An arginine on a β-strand is the most distinctive residue of this site on an ArsR family transcriptional regulator from Actinomycetota. It lies beside a helix that begins with consecutive prolines and continues through several basic side chains.

The target sequence was: MTSTGHTDPATGSGLVDAALRAMAHPRRRAMLRVVRDGERTARELAEAAGTSPPDASRHLKILREAGLLTVRAEKTSRLYRLDPIQMAEVRAVLDEFWDDRLAALKVAAESMAAERPAQQDTA

The starting minibinder, of 89 residues, was: PIHDPDELAGALAEEYKKEVEELEGEPVEVEYDIDYPDEDEYEEYDDSQPTPMIVTIRDSNGRIVRLLATYVWDKKNGRVILLGVRRVR

Structure prediction before any mutation:
Amino acid sequence: MTSTGHTDPATGSGLVDAALRAMAHPRRRAMLRVVRDGERTARELAEAAGTSPPDASRHLKILREAGLLTVRAEKTSRLYRLDPIQMAEVRAVLDEFWDDRLAALKVAAESMAAERPAQQDTA
Amino acid sequence: PIHDPDELAGALAEEYKKEVEELEGEPVEVEYDIDYPDEDEYEEYDDSQPTPMIVTIRDSNGRIVRLLATYVWDKKNGRVILLGVRRVR
Repeated sequence: MTSTGHTDPATGSGLVDAALRAMAHPRRRAMLRVVRDGERTARELAEAAGTSPPDASRHLKILREAGLLTVRAEKTSRLYRLDPIQMAEVRAVLDEFWDDRLAALKVAAESMAAERPAQQDTA
Repeated sequence: PIHDPDELAGALAEEYKKEVEELEGEPVEVEYDIDYPDEDEYEEYDDSQPTPMIVTIRDSNGRIVRLLATYVWDKKNGRVILLGVRRVR
């Protein structure tokens, strides 16, 4: 069982699983949205998420351990950056669920729209 | 003043760096990381209580030092106050 992440089935958890769990929190998503546009300090991410720096520090640890953020030292602080490779891995997992059923549903909806010619006034 | 836990950890790592450089007489580089020993999820995190933080410092000579830093958030003044630090395994 080889996935795009480093998964150990015996432990029951993979890096992509951790990323999905980490993204399931609104404060962490607020942080991810801001860091998408550039490096940020923990204080800046706390402000963006509407929380205190200690609370943000715990969220940032979760995001880092999930592989969603990388961090580099800058003097006595740190700058956080989004890891686009891990984000792509998460997207790939979601795309699996999307392809089989939503593609079929989309085709059905498009077929129904094609059966209603332009002579119908939808305004 | 220290405004977030990253700044606290960075200050501790800088102090370690200075002490090692004085003892050894040569420059050393350090990296550090933060962890929290309590993994209970934070949905009910109370930042008015002392918070234990593990700071792991790795230097360019391969040494690893782990510190338990206990801090409190001073909300009124927007700062992190270190209450104590000790080396741990």

All structures were computed, and every effect on binding was judged from a predicted interface rather than measured. Each step altered the baseline, meaning the best binder found up to that point.

## Step 1: Positions 4 and 42

The first step combined D to A at position 4 with Y to L at position 42, both in loops. D4 had hydrogen-bonded to the backbone of target R43 and touched P53, while Y42 had rested against target I62. Relative to the baseline, the predicted interaction was far weaker. The variant could not be placed reliably, and neither substitution could be blamed alone.

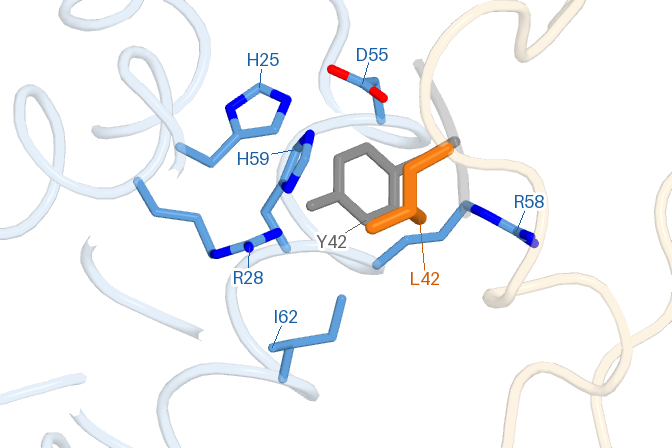
Y to L at position 42, with the old side chain gray, the new one orange, and target residues including H25, R28 and I62 blue. The close-ups each come from a single predicted structure, whose polar contacts are dashed; the text counts only contacts that most of the models share.

## Step 2: Position 5

P to L at position 5, in the first helix, replaced a proline lying against target P53, P54 and S57. According to the structural model, binding increased, and the variant became the baseline. Leucine retained P54 and S57, perhaps fitting them better than the rigid ring had. Elsewhere, binder Y32 gained a hydrogen bond to target R78, while binder D6 lost its salt bridge to that residue.

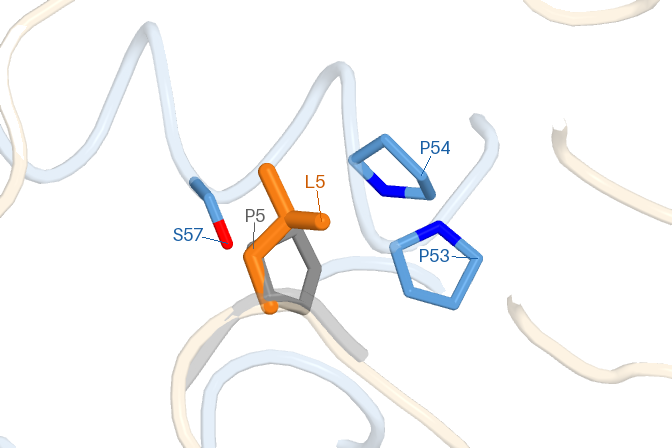
P to L at position 5, beside target P53, P54 and S57.

## Step 3: Position 73

W to T at position 73, in the third strand, removed an indole that covered target S52, P53 and P54. Predicted binding fell far below the baseline, and no dependable pose emerged. Aromatic faces pack well against proline rings, and threonine was probably too small to do the same.

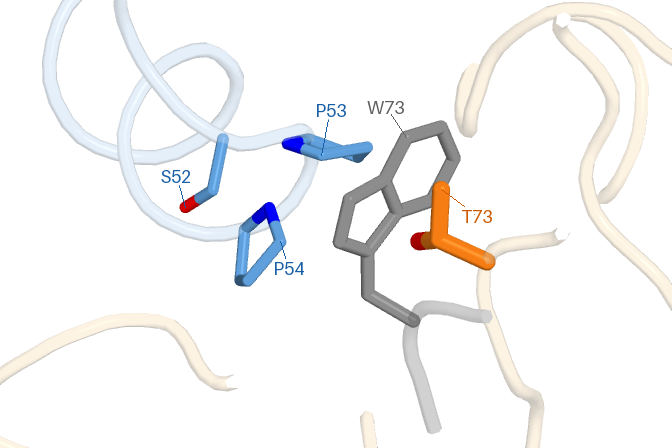
W to T at position 73, beside target S52, P53 and P54.

## Step 4: Position 44

E to W at position 44 replaced a loop glutamate that paired with target R27 but lay near the like-charged D55. The result was a loss of predicted affinity. Tryptophan found no lasting contact, suggesting that the salt bridge had been worth more than any relief from repulsion.

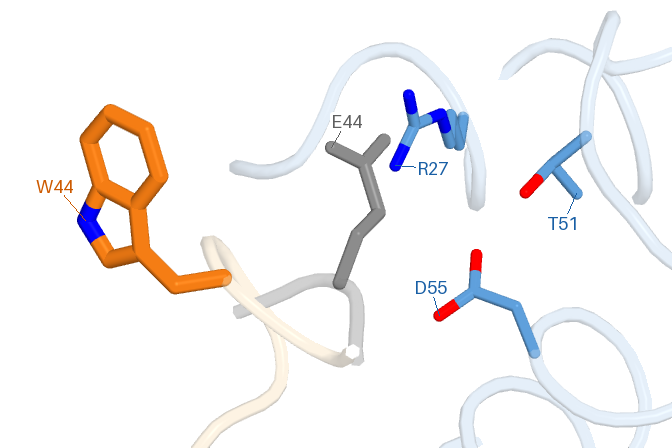
E to W at position 44, with target R27, T51 and D55.

## Step 5: Position 71

Y to W at position 71 enlarged a third-strand residue resting on target P54. The modelled interaction was weaker than that of the baseline. Tryptophan still touched P54, and binder E41 gained a salt bridge to target R28, so the contacts did not explain the decline.

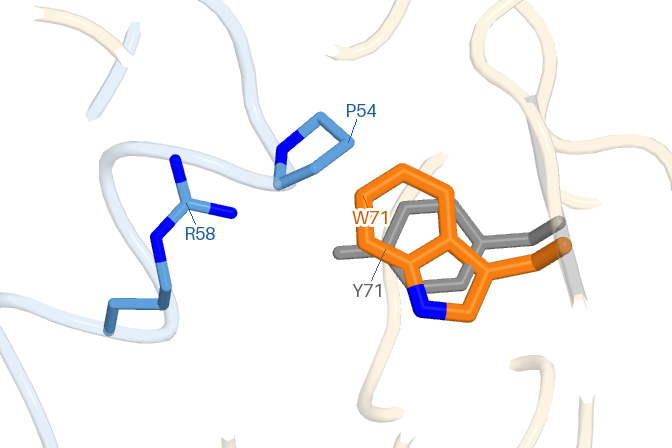
Y to W at position 71, with target P54 and R58.

## Step 6: Position 32

Y to E at position 32, in the first strand, replaced a tyrosine that held target R78 through packing and through side-chain and backbone hydrogen bonds. In the model, binding decreased. Only the backbone bond survived and no salt bridge formed, so a ring against the arginine apparently served better here than an opposite charge.

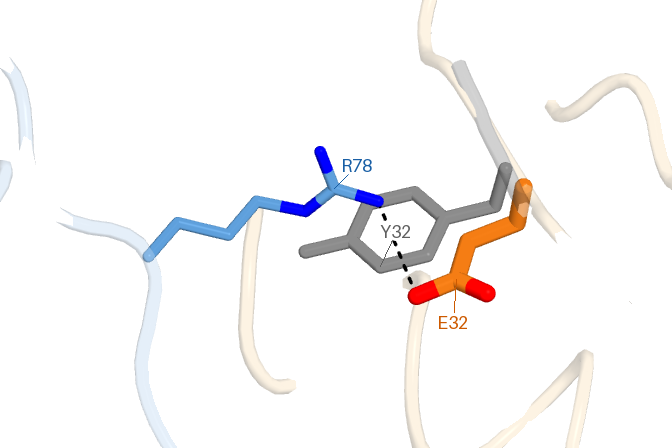
Y to E at position 32, beside target R78.

## Step 7: Position 36

Y to F at position 36 removed the hydroxyl from a loop residue lying against target S57, R58 and K61. Predicted binding rose, and the substitution was carried forward. The ring stayed on S57 and R58, while target R78 gained salt bridges to binder D6 and D33 and lost a hydrogen bond to binder Y32. The benefit may therefore have been indirect.

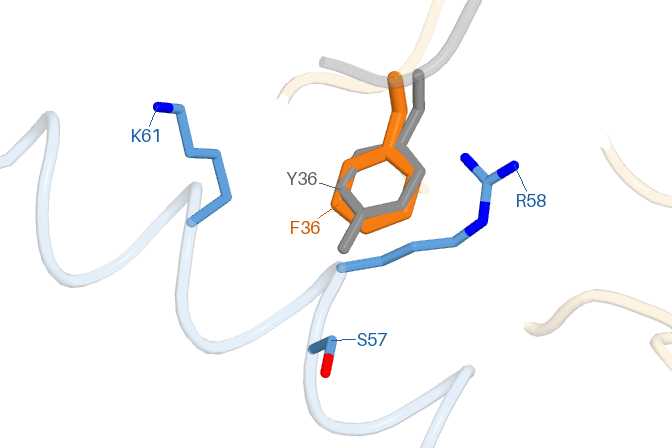
Y to F at position 36, with target S57, R58 and K61.

## Step 8: Positions 33 and 34

D to S at position 33 accompanied I to W at position 34 in the first strand. D33 had formed salt bridges with target K61, R64 and R78, and the I34 backbone had bonded to K61. Predicted affinity suffered a large loss. Serine made no stable contact, whereas tryptophan kept the backbone bond and lay against target S57, R58 and K61. The binder shifted, and its D4 lost the bond to target R43. Lost charge, added bulk or both could have been responsible.

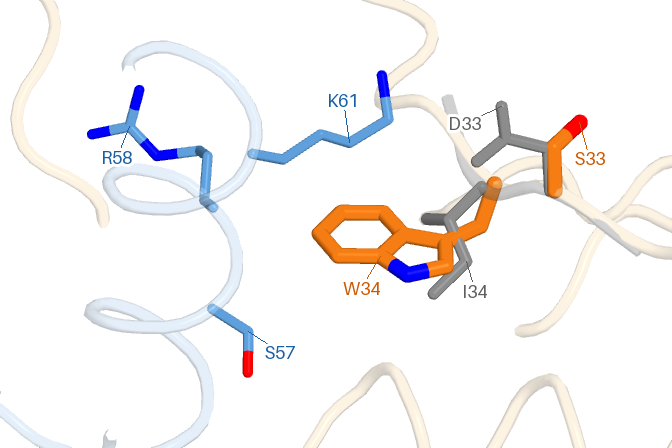
D to S at position 33 and I to W at position 34, near target S57, R58 and K61, with the old binder superimposed on the new pose.

## Step 9: Position 4

D to T at position 4 replaced the aspartate that now touched target A42 and R43 and bonded to the R43 backbone. Compared with the baseline, the computed interaction was much weaker. Threonine preserved the packing and reached target P53 but lacked the hydrogen bond, which was probably the aspartate's main contribution.

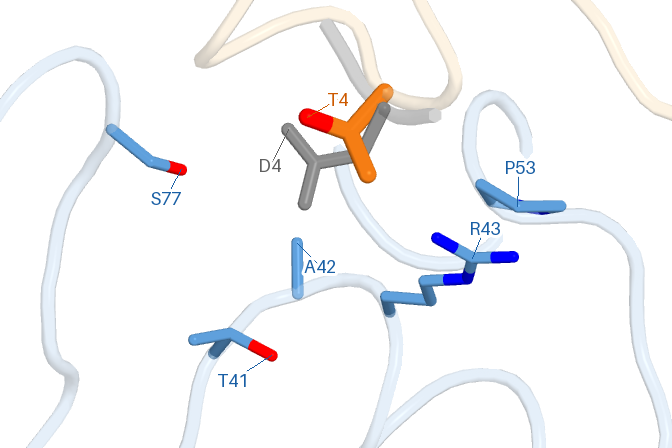
D to T at position 4, with target A42, R43 and P53.

## Step 10: Position 4

D to W at position 4 exchanged the same aspartate, beside target A42 and R43, for a large aromatic residue. The model indicated sharply decreased binding and gave no reliable arrangement of the chains. An indole cannot accept a hydrogen bond as a carboxylate does, and it may also have crowded the site.

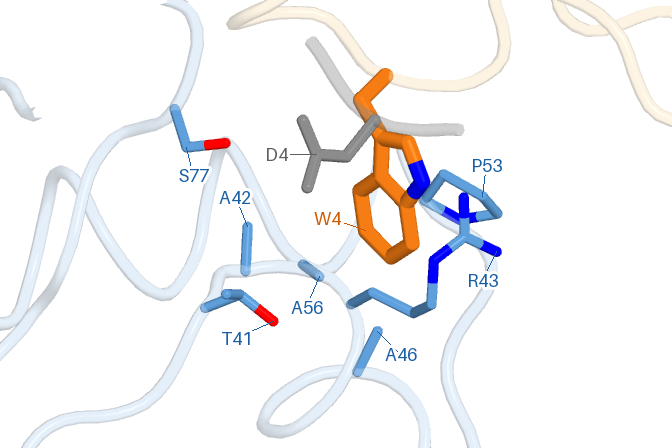
D to W at position 4, among target residues including A42, R43, A46 and P53.

## Step 11: Position 36

F to E at position 36 put an acid in place of the ring lying on target S57 and R58. Predicted binding dropped steeply from the baseline. Glutamate formed a salt bridge with R58, but binder D33 and I34 lost their bonds to target K61. The ring may have helped to hold the adjoining strand against the target helix.

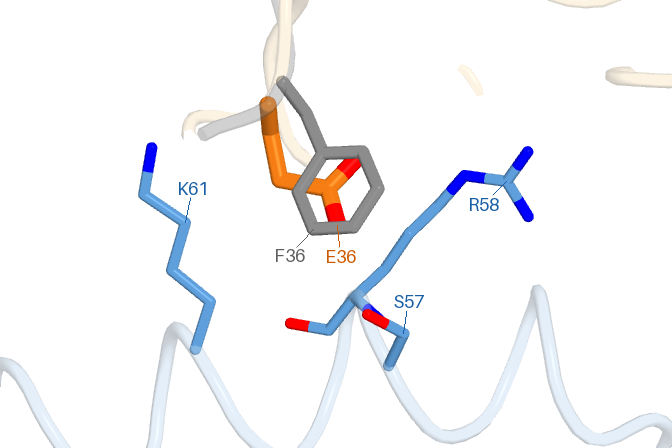
F to E at position 36, with target S57, R58 and K61.

## Step 12: Positions 4 and 44

D to A at position 4 was paired with E to D at position 44. D4 had bonded to the backbone of target R43, and E44 had paired with target R27. A large loss of predicted affinity followed, with no trustworthy pose. Removal of the position 4 carboxylate was a plausible cause, although the shorter acid at position 44 was not tested alone.

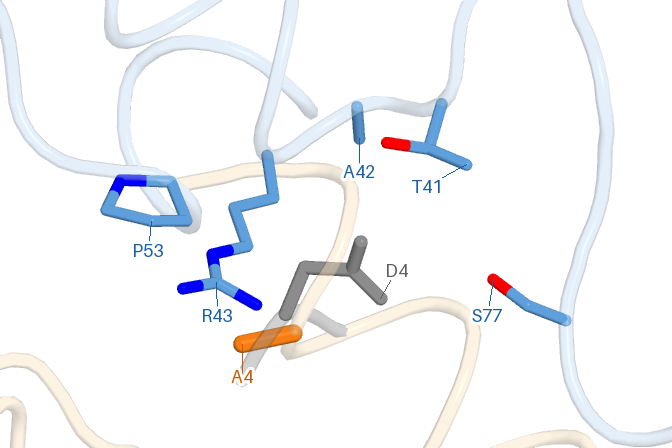
D to A at position 4, near target A42, R43 and P53, with the variant superimposed on the earlier pose.

## Step 13: Positions 4 and 32

D to G at position 4 and Y to R at position 32 replaced, respectively, the aspartate beside target A42 and R43 and the ring on target R78. Together they weakened the predicted interaction. Glycine only grazed target P53, while the new arginine hydrogen-bonded to the backbone of target K75, T76 and S77. Those bonds may explain why the decline was milder than in other variants lacking D4.

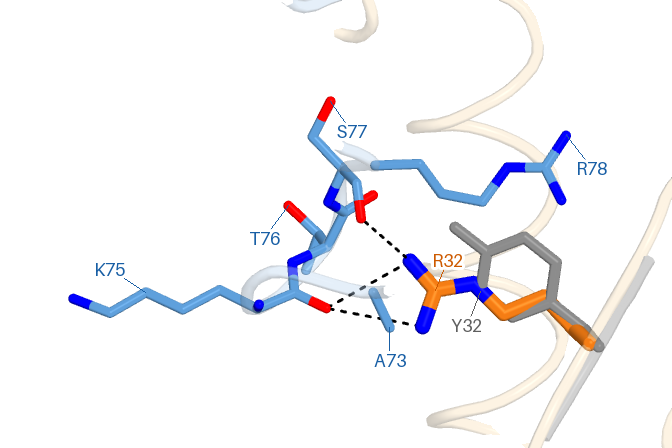
Y to R at position 32, with target K75, T76, S77 and R78.

## Step 14: Position 5

L to R at position 5 introduced a charge where leucine met target P54 and S57. According to the model, binding decreased greatly, and the binder's placement became uncertain. Arginine probably suited neither the nonpolar proline nor the basic surface around it.

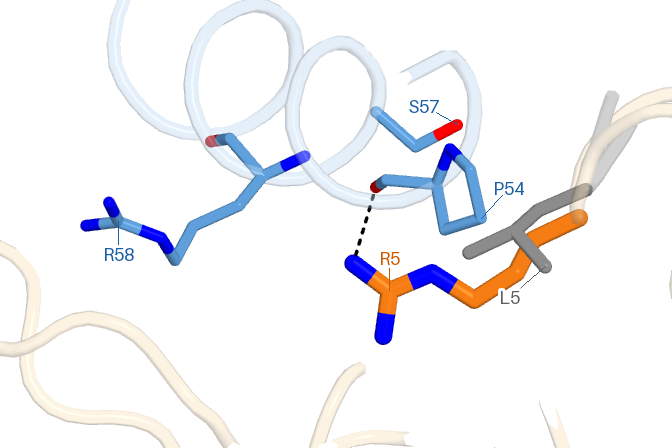
L to R at position 5, with target P54, S57 and R58.

## Step 15: Position 34

I to Q at position 34 changed a strand residue whose backbone bonded to target K61. Computed binding went down against the baseline. Glutamine bonded to the backbone of target P54 and R58 in a shifted pose, and binder D33 lost its salt bridges to target R64 and R78. Since both variants at this position moved the binder, isoleucine may have helped to keep the strand aligned.

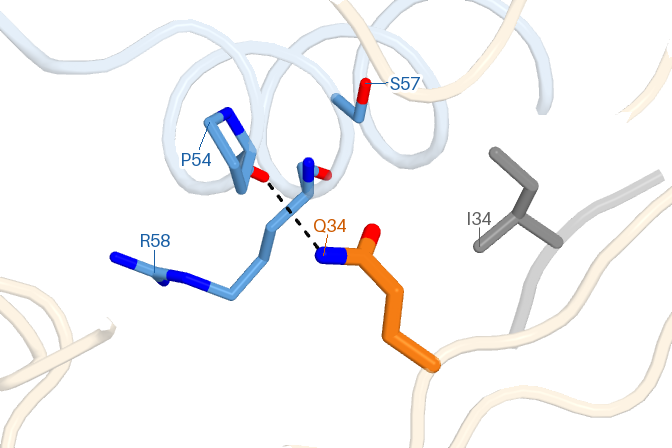
I to Q at position 34, near target P54, S57 and R58, with the old binder superimposed on the new pose.

## Step 16: Positions 32 and 42

Y to W at position 32 was combined with Y to D at position 42. Y32 had rested on target R78, whereas Y42 by now had no persistent partner. The variant showed a gain in predicted affinity and became the baseline. Tryptophan remained on R78, and aspartate formed a salt bridge with target R28. The broader ring, the new charge pair or both may have contributed.

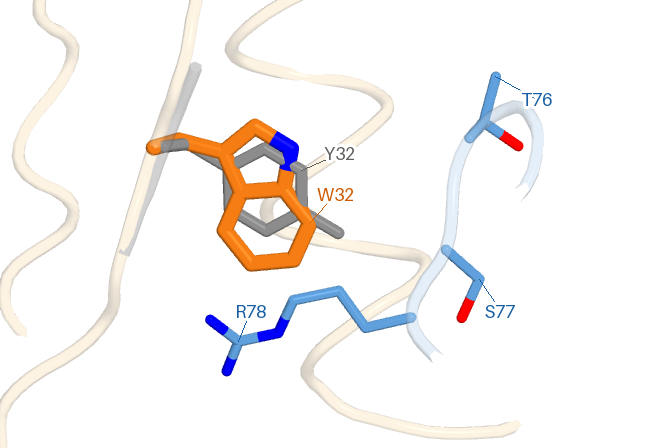
Y to W at position 32, with target T76, S77 and R78.

## Step 17: Position 33

D to V at position 33 removed the carboxylate shared by target K61, R64 and R78. Relative to the baseline, the modelled interaction was weaker. Valine merely brushed R78, and the links from binder D6 to R78 by salt bridge and from the binder I34 backbone to K61 disappeared. This basic cluster apparently favored a negative partner.

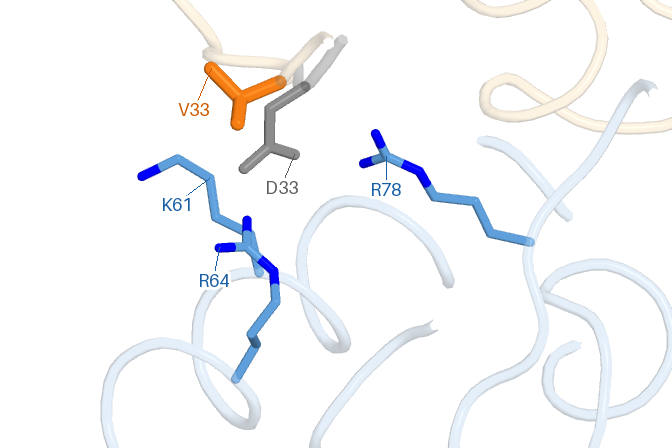
D to V at position 33, with target K61, R64 and R78.

## Step 18: Positions 6 and 36

D to A at position 6 came with F to Q at position 36. D6, in the first helix, had a salt bridge to target R78 and a hydrogen bond to Y80, while F36 lay against target S57, R58 and K61. The model predicted greatly reduced binding and could not settle on a pose. Loss of either the charge or the ring might have sufficed.

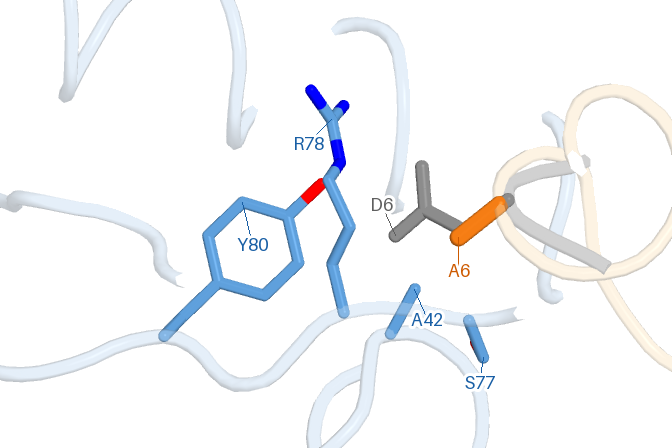
D to A at position 6, near target A42, S77, R78 and Y80, with the variant superimposed on the earlier pose.

## Step 19: Positions 6 and 10

D to Y at position 6 and G to Y at position 10 added rings to the first helix. D6 had engaged target R78 and Y80, and G10 had scarcely reached target T76. Predicted binding was far below the baseline. Y6 kept only packing against R78, Y10 found no regular partner, and binder D4 lost its hold on target A42 and R43. The missing charge or the extra bulk may have unseated this end of the binder.

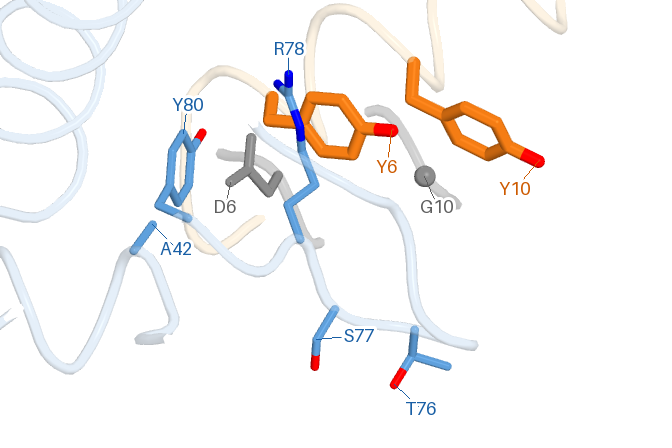
D to Y at position 6 and G to Y at position 10, with target A42, T76, R78 and Y80.

## The resulting design and the preferences of the site

The best design carried P to L at position 5, Y to W at position 32, Y to F at position 36 and Y to D at position 42. Its interface was modelled with confidence, and its predicted binding was far better than that of the starting design.

Its sequence was: PIHDLDELAGALAEEYKKEVEELEGEPVEVEWDIDFPDEDEDEEYDDSQPTPMIVTIRDSNGRIVRLLATYVWDKKNGRVILLGVRRVR

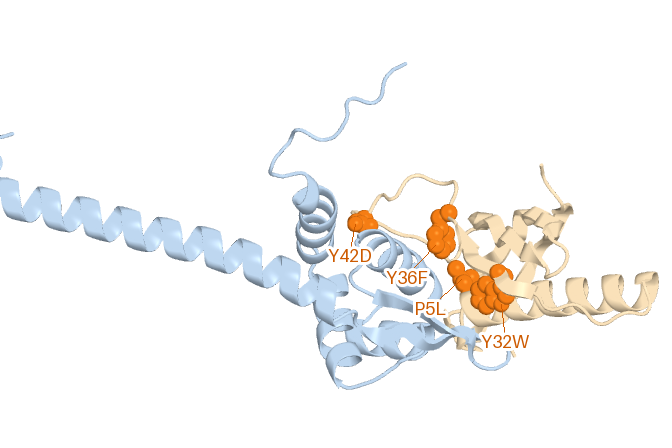
The final complex, with the target pale blue, the binder pale orange and the substituted side chains shown as orange spheres.

The predictions favored a binder that met this basic site with precisely placed acids: D4 at the backbone of target R43, D6 at target R78 and Y80, and D33 among target K61, R64 and R78. Loop acids at positions 42 and 44 could reach target R28 and R27, although the contribution of D42 was never isolated.

They also favored nonpolar cover for the target's prolines, supplied by binder L5, Y71 and W73, and aromatic rings at positions 32 and 36 against target R78 and R58. Glutamate was a poor replacement for either ring despite its complementary charge, and isoleucine was best retained at position 34. On this computed evidence, the changes to avoid were removing the anchoring aspartates, placing a positive charge at position 5, shrinking W73, and adding tryptophan at position 44 or 71.